The target was an N-acetyltransferase from Pseudomonas: MIRPATPDDLPSMVETYNQAIADKVFANCDVPHDSIEKFRLTYFGKDRRFAVLVYLSSDGDTVAWGALKPFSARPDDETMAEVAVYVRRDMRARGVGIRLLQALEVSAREAGFESLVAIILGPNHASARGCKSQGFAECVRIPRIARLENNLVDIVWLQKKMEGNAHGFDR

The starting design was a 63-residue minibinder: MSKENFKEYLKELIKNSKNPEVKKIAQKILDHLEKGGTIESIKNHPKDLVKLYQLVKEEEKEQ

Here is the predicted structure of the unmutated complex.
């Protein structure tokens, strides 16, 4: 079951995020994020256009979450949102991430966004395949910019235009 | 993220690409970074990154 996140979900959101960092599957490979308060400020702000969703297992456990985020600080990019999805380690490769991405896309359309951008690490082939299966396409690659252990890896942007006249970067 | 690694990549494109448009766009992005821009601030100008990506991919196919 997918529902809007509440502040009570913050511990699960932080834990799932930290798993993704430890497993090297997150686009931003900074040190593990360690603050519930920072997540509260980031994800429970006042702008309701940026949905935050949780995925509940049949047992009622929060096993994944995802969010829409501002893509850039520029007002001219108001029709674009960044999307990110985080799945608990033991629940990956079961379609949970794809179902969250689909729900976030619905929320993005309802909020008036016209395109979504996923930003991932180059070696994160699972996320890239998941995004591509949902109509995202690679549109930017920044080579060797992120540090992952002893290696430099690429950052990749994947974009989906969500309607027949959707505006992306090529307008 | 380390903008110095990306700057080095852009300098290599400017030096080695056979496509003047690749060199031009790479130089434009490099100039922004050298004037104090950040990798995050580049998200405010995504069209240059998209165009650079397209041109580099086209050049790689010609190899």
């Amino acid at each position: 079951m997918i529902r809007p996140a509440t502040p009570d979900d913050l511990p699960s959101m932080v834990e799932t995020y930290n798993q993704a960092i430890a497993d090297k599957v997150f686009a931003n490979c900074d040190v593990p994020h360690d603050s519930i308060e920072k997540f509260r400020l980031t994800y429970f702000g006042k702008d309701r256009r940026f949905a935050v969703l949780v995925y509940l297992s049949s047992d009622g456990d929060t096993v994944a979450w995802g969010a829409l985020k501002p893509f850039s600080a520029r007002p001219d990019d108001e029709t674009m949102a960044e999307v990110a999805v985080y799945v608990r380690r033991d629940m990956r490769a079961r379609g949970v991430g794809i179902r969250l991405l689909q729900a976030l896309e619905v929320s993005a359309r309802e909020a008036g966004f016209e395109s979504l951008v996923a930003i991932i690490l180059g070696p994160n082939h699972a996320s890239a395949r998941g995004c591509k299966s949902q109509g995202f396409a690679e549109c930017v690659r920044i080579p060797r910019i992120a540090r992952l252990e002893n290696n430099l890896v690429d950052i990749v942007w994947l974009q989906k235009k969500m309607e027949g006249n959707a505006h992306g970067f090529d307008r | 993220m380390s903008k110095e690694n990306f700057k080095e990549y852009l300098k290599e494109l400017i030096k080695n690409s056979k496509n003047p448009e690749v060199k031009k766009i790479a130089q434009k992005i490099l100039d922004h970074l050298e004037k104090g821009g950040t990798i995050e601030s580049i998200k405010n100008h995504p069209k240059d990154l998209v165009k650079l990506y397209q041109l580099v991919k086209e050049e790689e196919k010609e190899q």

Every structure and binding outcome described here came from computation rather than experiment.

The first variant changed Pro46 to Thr and Val50 to Trp in binder helix 3. Pro46 had rested against target Phe71, Trp157 and Phe169, and Val50 against the same Phe169. Predicted affinity decreased, and the starting sequence remained the working design. Thr46 hydrogen-bonded to target Asp77 but no longer reached Trp157, while the binder's Trp50 met target Cys139, Phe169 and Asp170. A small polar side chain may have been a poor match for the aromatic surface beside position 46.

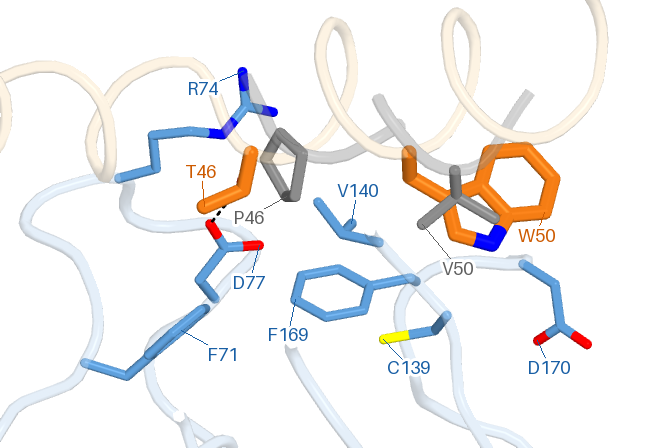
Pro46 to Thr and Val50 to Trp, with old side chains in gray, new ones in orange and target residues, including Phe71, Asp77, Cys139 and Phe169, in blue. These views use one predicted model apiece and draw its polar contacts as dashes; the discussion ignores those that don't recur across predictions.

Ser2 to Asp, in the binder's N-terminal loop, was paired with Ile39 to Tyr in helix 3. Both original residues had contacted target Ile145, the serine through a backbone hydrogen bond and the isoleucine by packing. The result was a large predicted gain, and both substitutions were carried forward. Asp2 kept the backbone bond, whereas Tyr39 spread across target Ile142, Ile145 and Ile155 and hydrogen-bonded to Trp157. Tyrosine plausibly suited this site by offering a ring for the hydrophobic patch and a hydroxyl for the nearby indole, although its contribution was not isolated.

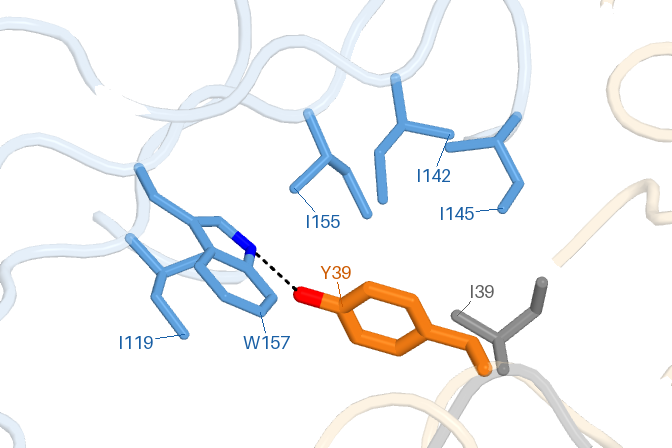
Ile39 to Tyr, with target Ile119, Ile142, Ile145, Ile155 and Trp157.

The next variant combined Tyr39 to His with Glu40 to Thr. Tyr39 had held the contacts just described, and Glu40 had hydrogen-bonded to the backbone of target Ala73. The modelled interface deteriorated sharply. Neither new residue kept a stable contact, and the binder shifted on the target. Histidine was probably too small and polar to cover the isoleucine patch.

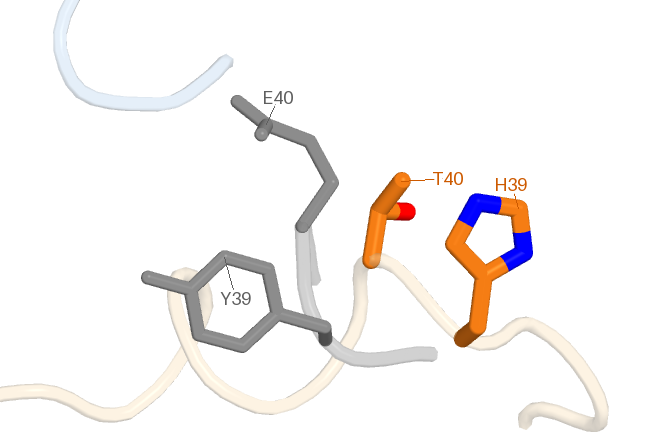
Tyr39 to His and Glu40 to Thr, with the old binder superimposed on the new pose and no target residue near enough to be drawn.

Four substitutions were then made together: Phe6 to Tyr in helix 1, and Glu40 to Arg, Lys43 to Asn and Asn44 to Phe in helix 3. Phe6 had lain against target Ile142 and Ile145, and Lys43 against target Phe71 and Trp157, with a salt bridge to Glu82. Binder Glu40 and Asn44 had hydrogen-bonded to the target's Ser72–Asp76 loop. The calculation strongly disfavored this variant. Tyr6 added target Pro143 and Arg40 took over the salt bridge, but Asn43 made no lasting contact and Phe44 only grazed target Arg74. Binder Tyr39 also lost its hydrogen bond. Relocating the positive charge apparently could not make up for the lost packing and polar bonds.

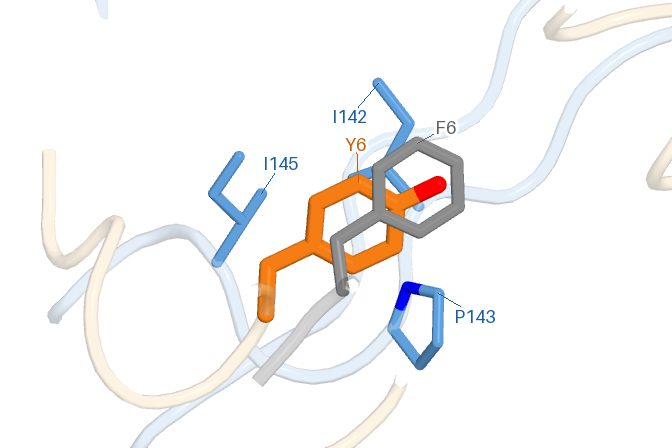
Phe6 to Tyr, with target Ile142, Pro143 and Ile145.

Asn44 to Phe was also tested alongside Tyr9 to Phe in helix 1. Tyr9 had leaned on target Pro143, and Asn44 had hydrogen-bonded to target Ser72, Arg74 and Asp76. Predicted affinity was lower than for the working design. Phe9 retained the proline contact, while Phe44 lay against target Ser72 and Ala73 without any hydrogen bond, suggesting that this loop was better served by a polar partner.

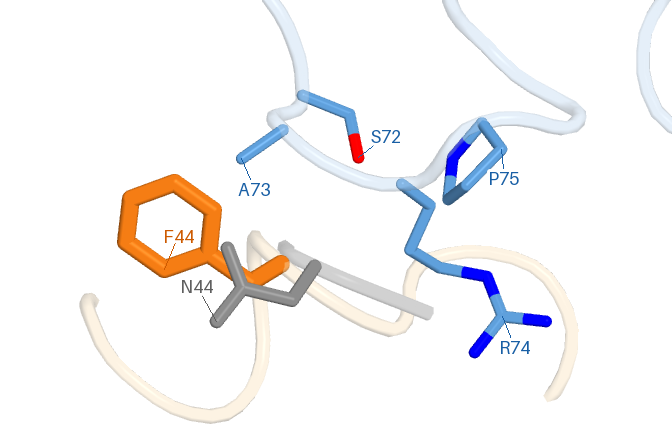
Asn44 to Phe, beside target Ser72, Ala73, Arg74 and Pro75.

Another variant changed Tyr39 to Gln and Tyr53 to Gln. Tyr39 had covered the target's isoleucine patch, and Tyr53, farther along helix 3, had lain along the target strand from Glu138 to Arg141, hydrogen-bonding to the glutamate. A large predicted loss followed. The binder could not be placed reliably, so no new contacts could be assigned. Removing both rings may have taken away too much packing surface.

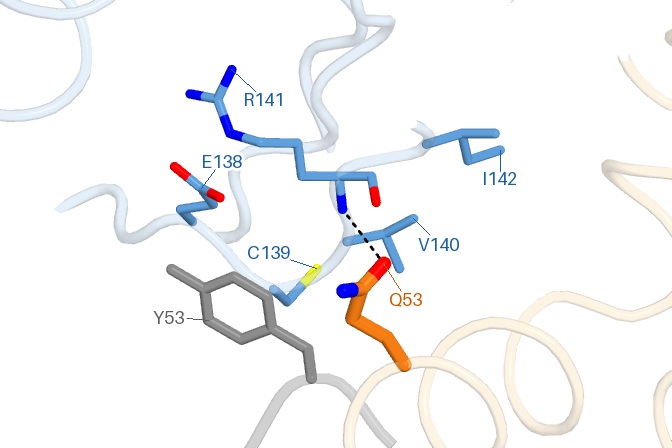
Tyr53 to Gln, with target residues Glu138 through Ile142.

Tyr39 to Phe and Asn44 to Gln altered the residues that had hydrogen-bonded to target Trp157 and to the target's Ser72–Asp76 loop, respectively. Predicted affinity decreased greatly. Phe39 touched only target Ile145, and Gln44 made just a bond from its backbone to target Arg74. Both changes were chemically conservative, but hydrogen bonds depend on precise geometry, which a missing hydroxyl or an extra methylene could have upset.

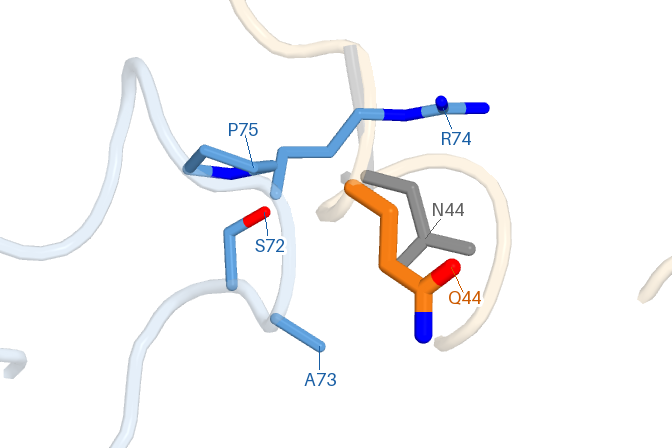
Asn44 to Gln, with target Ser72, Ala73, Arg74 and Pro75.

Asn5 to Trp in helix 1 was combined with Lys47 to Asn in helix 3. Asn5 had contacted target Arg144, and Lys47 had only brushed target Asp77. Predicted affinity was essentially unchanged, and the working design was kept. Trp5 reached target Pro143, Arg144 and Leu152, while Asn47 skimmed the target's C-terminal tail. The broader packing brought no evident net benefit.

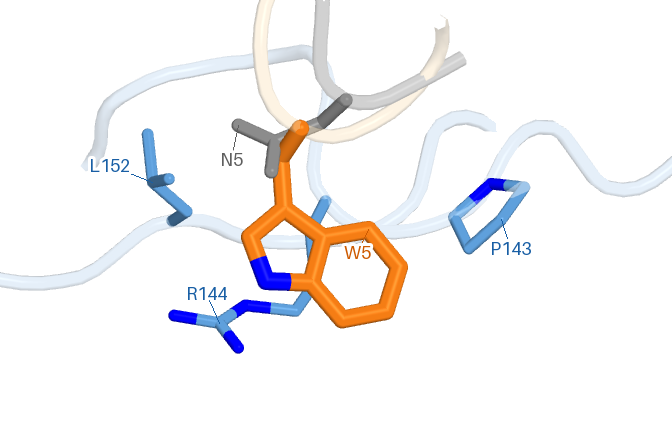
Asn5 to Trp, with target Pro143, Arg144 and Leu152.

The following variant carried Lys24 to Ala and Asn44 to Asp. Lys24, in helix 2, had made no persistent target contact, whereas Asn44 had bonded to target Ser72, Arg74 and Asp76. The modelled interface improved, and both substitutions entered the working design. Ala24 stayed out of contact, and Asp44 reproduced the asparagine's interactions. A negative charge beside target Arg74, added with little change in shape, may have helped, but the contacts at these positions did not establish the cause.

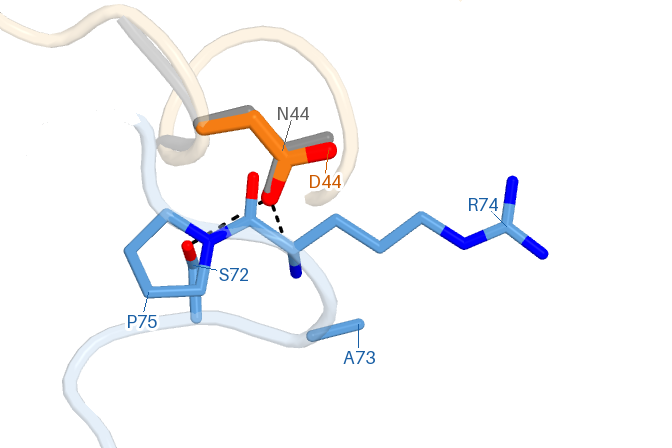
Asn44 to Asp, beside target Ser72, Ala73, Arg74 and Pro75.

Tyr9 to Met and Asp44 to Tyr replaced the ring on target Pro143 and the aspartate bonded to the target's Ser72–Asp76 loop. This pair was strongly disfavored by the calculation. Met9 still touched the proline, but Tyr44 lay against target Ala73 and Arg74 without hydrogen bonds. As with phenylalanine, a bulky ring seemed unable to stand in for a short polar group.

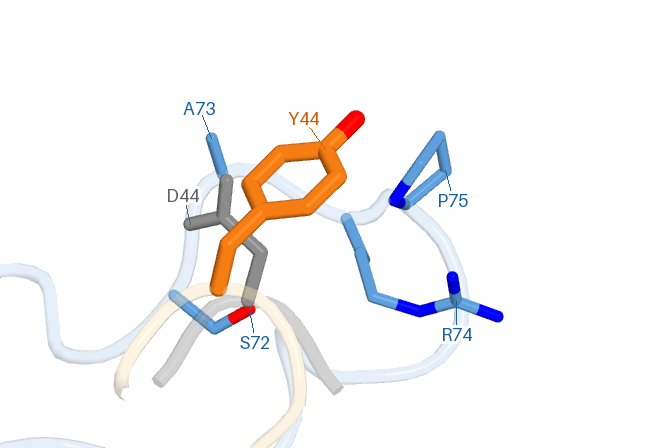
Asp44 to Tyr, with target Ser72, Ala73, Arg74 and Pro75.

Tyr9 to Phe was next paired with Gln54 to Leu in helix 3. Tyr9 had rested on target Pro143, and Gln54 had lacked a regular target partner. The outcome was a predicted loss. Phe9 kept the proline contact and Leu54 made none, so the contacts left this result unexplained.

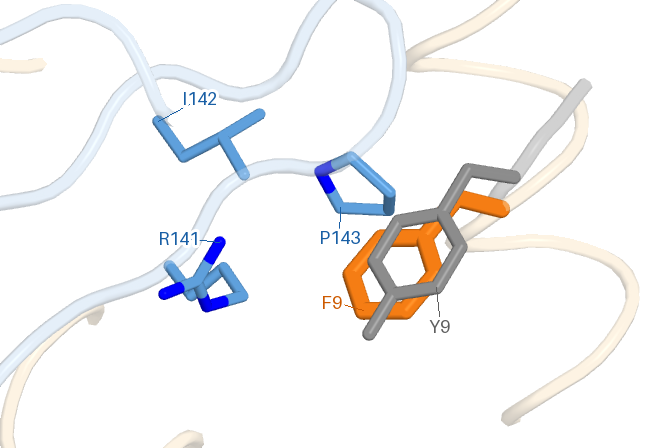
Tyr9 to Phe, with target Arg141, Ile142 and Pro143.

Helix 3 then received Tyr39 to Phe, Asp44 to Glu, Lys47 to Pro and Tyr53 to Trp. On the target, the tyrosines had engaged the isoleucine patch, Trp157 and the Glu138–Arg141 strand, the aspartate had held the Ser72–Asp76 loop, and the lysine had grazed Phe169 and Arg171. Predicted affinity was far lower, and no dependable binding arrangement emerged. Proline may have distorted the helix while the other substitutions disturbed its contacts.

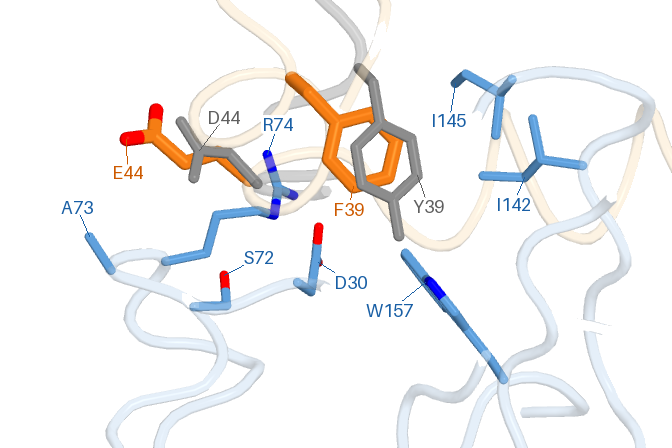
Tyr39 to Phe and Asp44 to Glu, with target residues including Ser72, Arg74, Ile142, Ile145 and Trp157.

Glu40 to Met was introduced with Lys43 to Gln. Glu40 had no stable contact in the working design, while Lys43 had lain across target Phe71 and Trp157, bonded to the Phe71 backbone and paired with Glu82. The modelled interface deteriorated markedly. Binder Met40 found no partner. Gln43 kept the hydrogen bond and the contact with target Trp157, but lost the salt bridge and the packing against Phe71. Lysine probably fitted because it combined a long aliphatic stem with a charged tip.

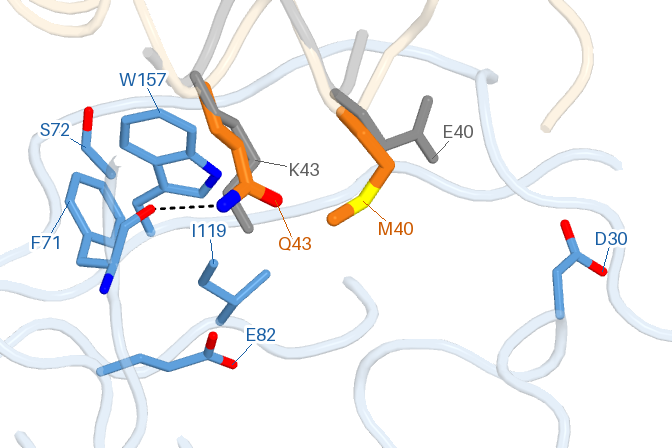
Lys43 to Gln and Glu40 to Met, with target residues including Phe71, Glu82 and Trp157.

A further variant changed Tyr9 to Glu and Glu40 to Asp. Of the original pair, only the tyrosine had consistently touched the target, at Pro143. The calculation disfavored the change. Binder Glu9 still met the proline and Asp40 remained unengaged, while Asp44 lost its bond to target Ser72. A charged side chain may have covered the proline less well than the tyrosine ring.

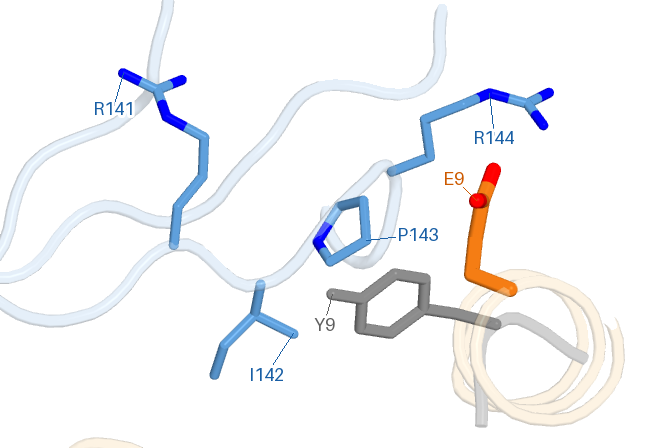
Tyr9 to Glu, with target Arg141, Ile142, Pro143 and Arg144.

His45 to Asn and Leu49 to Phe both lay in helix 3. His45 had hydrogen-bonded to target Asp76, and Leu49 had nestled against target Val140, Ile142 and Trp157. There was a large predicted loss. Binder Asn45 gave up the bond and only brushed target Arg74, whereas Phe49 kept the leucine's partners. Either the missing bond or crowding by the larger ring could have been responsible.

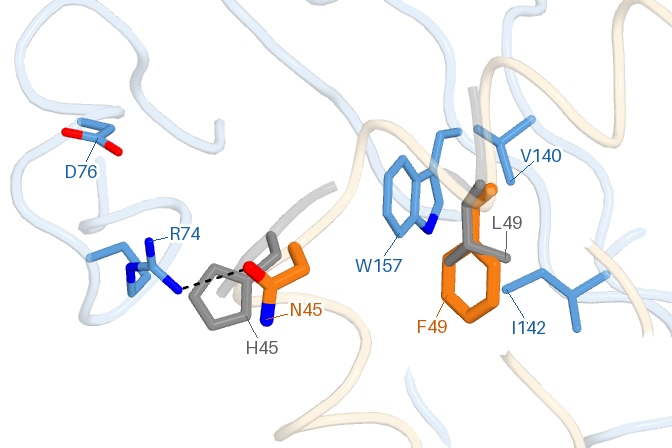
Leu49 to Phe and His45 to Asn, with target Arg74, Asp76, Val140, Ile142 and Trp157.

Tyr39 to Phe and Tyr53 to Phe removed only the hydroxyls from two residues that had hydrogen-bonded to target Trp157 and Glu138, respectively. Predicted affinity decreased steeply. Both bonds disappeared, and although binder Phe53 stayed along its target strand, Phe39 retained only target Ile142. At least one hydroxyl therefore appeared important, and the reduced packing suggested that the one at position 39 helped to seat its ring.

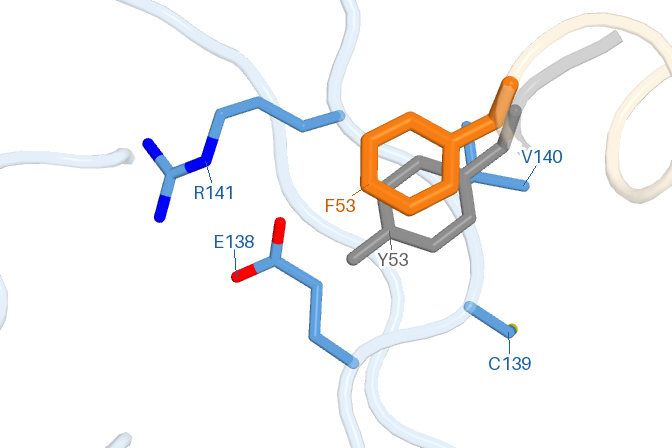
Tyr53 to Phe, with target Glu138, Cys139, Val140 and Arg141.

Phe6 to Ile, Tyr9 to Val, Lys43 to Val and His45 to Arg were made together. The two rings had covered target Ile142, Pro143 and Ile145, the lysine had engaged target Phe71, Glu82 and Trp157, and the histidine had bonded to target Asp76. The variant was heavily disfavored by the calculation, and its position on the target was uncertain. Smaller side chains on helix 1 and removal of the lysine's charge may both have contributed.

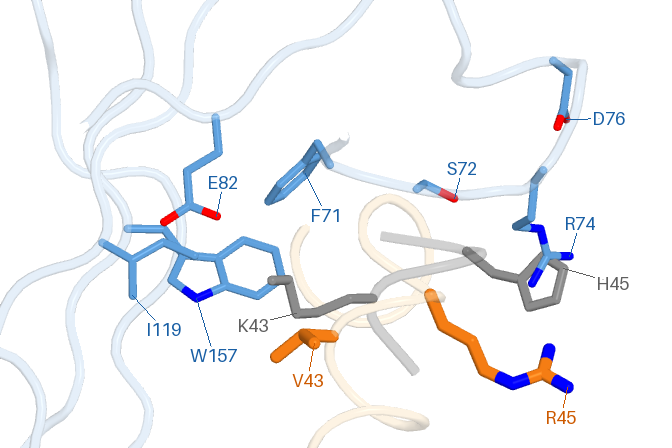
Lys43 to Val and His45 to Arg, with target residues including Phe71, Asp76, Glu82 and Trp157.

Lys3 to Thr and Asn5 to Tyr in helix 1 were combined with Ile42 to Leu and Pro46 to Phe in helix 3. Lys3 and Ile42 had made no sustained contact, Asn5 had bonded to the backbone of target Arg144 and touched Leu152, and binder Pro46 had rested on target Phe71, Trp157 and Phe169. Predicted affinity increased, and all four substitutions were kept. The binder shifted, and its Phe46 settled among target Phe71, Met80, Val117, Cys139, Trp157 and Gln159. Binder Tyr5 lay on target Pro143 and Arg144, while the new threonine and leucine made only glancing contacts. The phenyl ring probably filled a largely hydrophobic site that proline and threonine had only bordered, although no variant tested it alone.

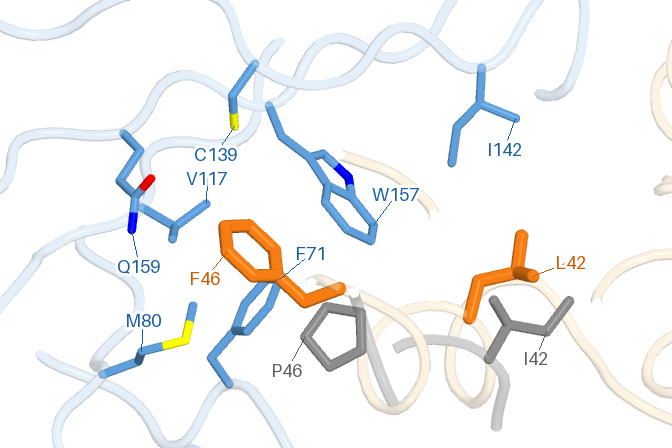
Pro46 to Phe and Ile42 to Leu, with target Phe71, Met80, Val117, Cys139, Ile142, Trp157 and Gln159.

This variant was the best overall, with a confidently modelled interface and a large predicted gain over the start. It carried Ser2 to Asp, Lys3 to Thr, Asn5 to Tyr, Lys24 to Ala, Ile39 to Tyr, Ile42 to Leu, Asn44 to Asp and Pro46 to Phe.

Its sequence was: MDTEYFKEYLKELIKNSKNPEVKAIAQKILDHLEKGGTYESLKDHFKDLVKLYQLVKEEEKEQ

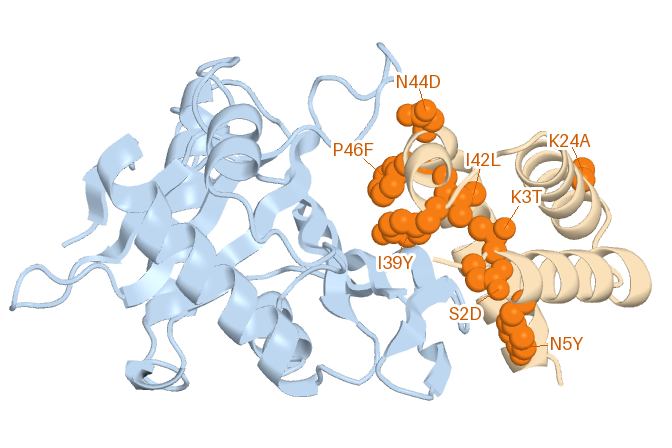
The whole final complex, with the target in pale blue, the binder in pale orange and side chains that differ from the start as orange spheres.

Taken together, the predictions favored a binder whose helix 3 combined hydrophobic packing on the target's strands with well-placed polar groups. They favored tyrosine at position 39 for target Ile142, Ile145, Ile155 and Trp157, lysine at 43 for target Phe71 and Glu82, and a short polar residue at 44, aspartate in the best design, for the target loop around Ser72 and Arg74. Farther along, they favored phenylalanine at 46 in the site lined by target Met80 and Val117, leucine at 49 against target Val140 and Trp157, and tyrosine at 53 beside target Glu138. Aromatic residues at binder positions 5, 6 and 9 covered the region around target Pro143, and the backbone at binder position 2 bonded to target Ile145.

The calculation disfavored variants that replaced binder Tyr9, Tyr39 or Tyr53, even with phenylalanine, as well as those that removed the charge at 43, enlarged the side chain at 44, or paired asparagine at 45 with phenylalanine at 49. Because every variant carried several substitutions, each of these positional preferences remained an inference.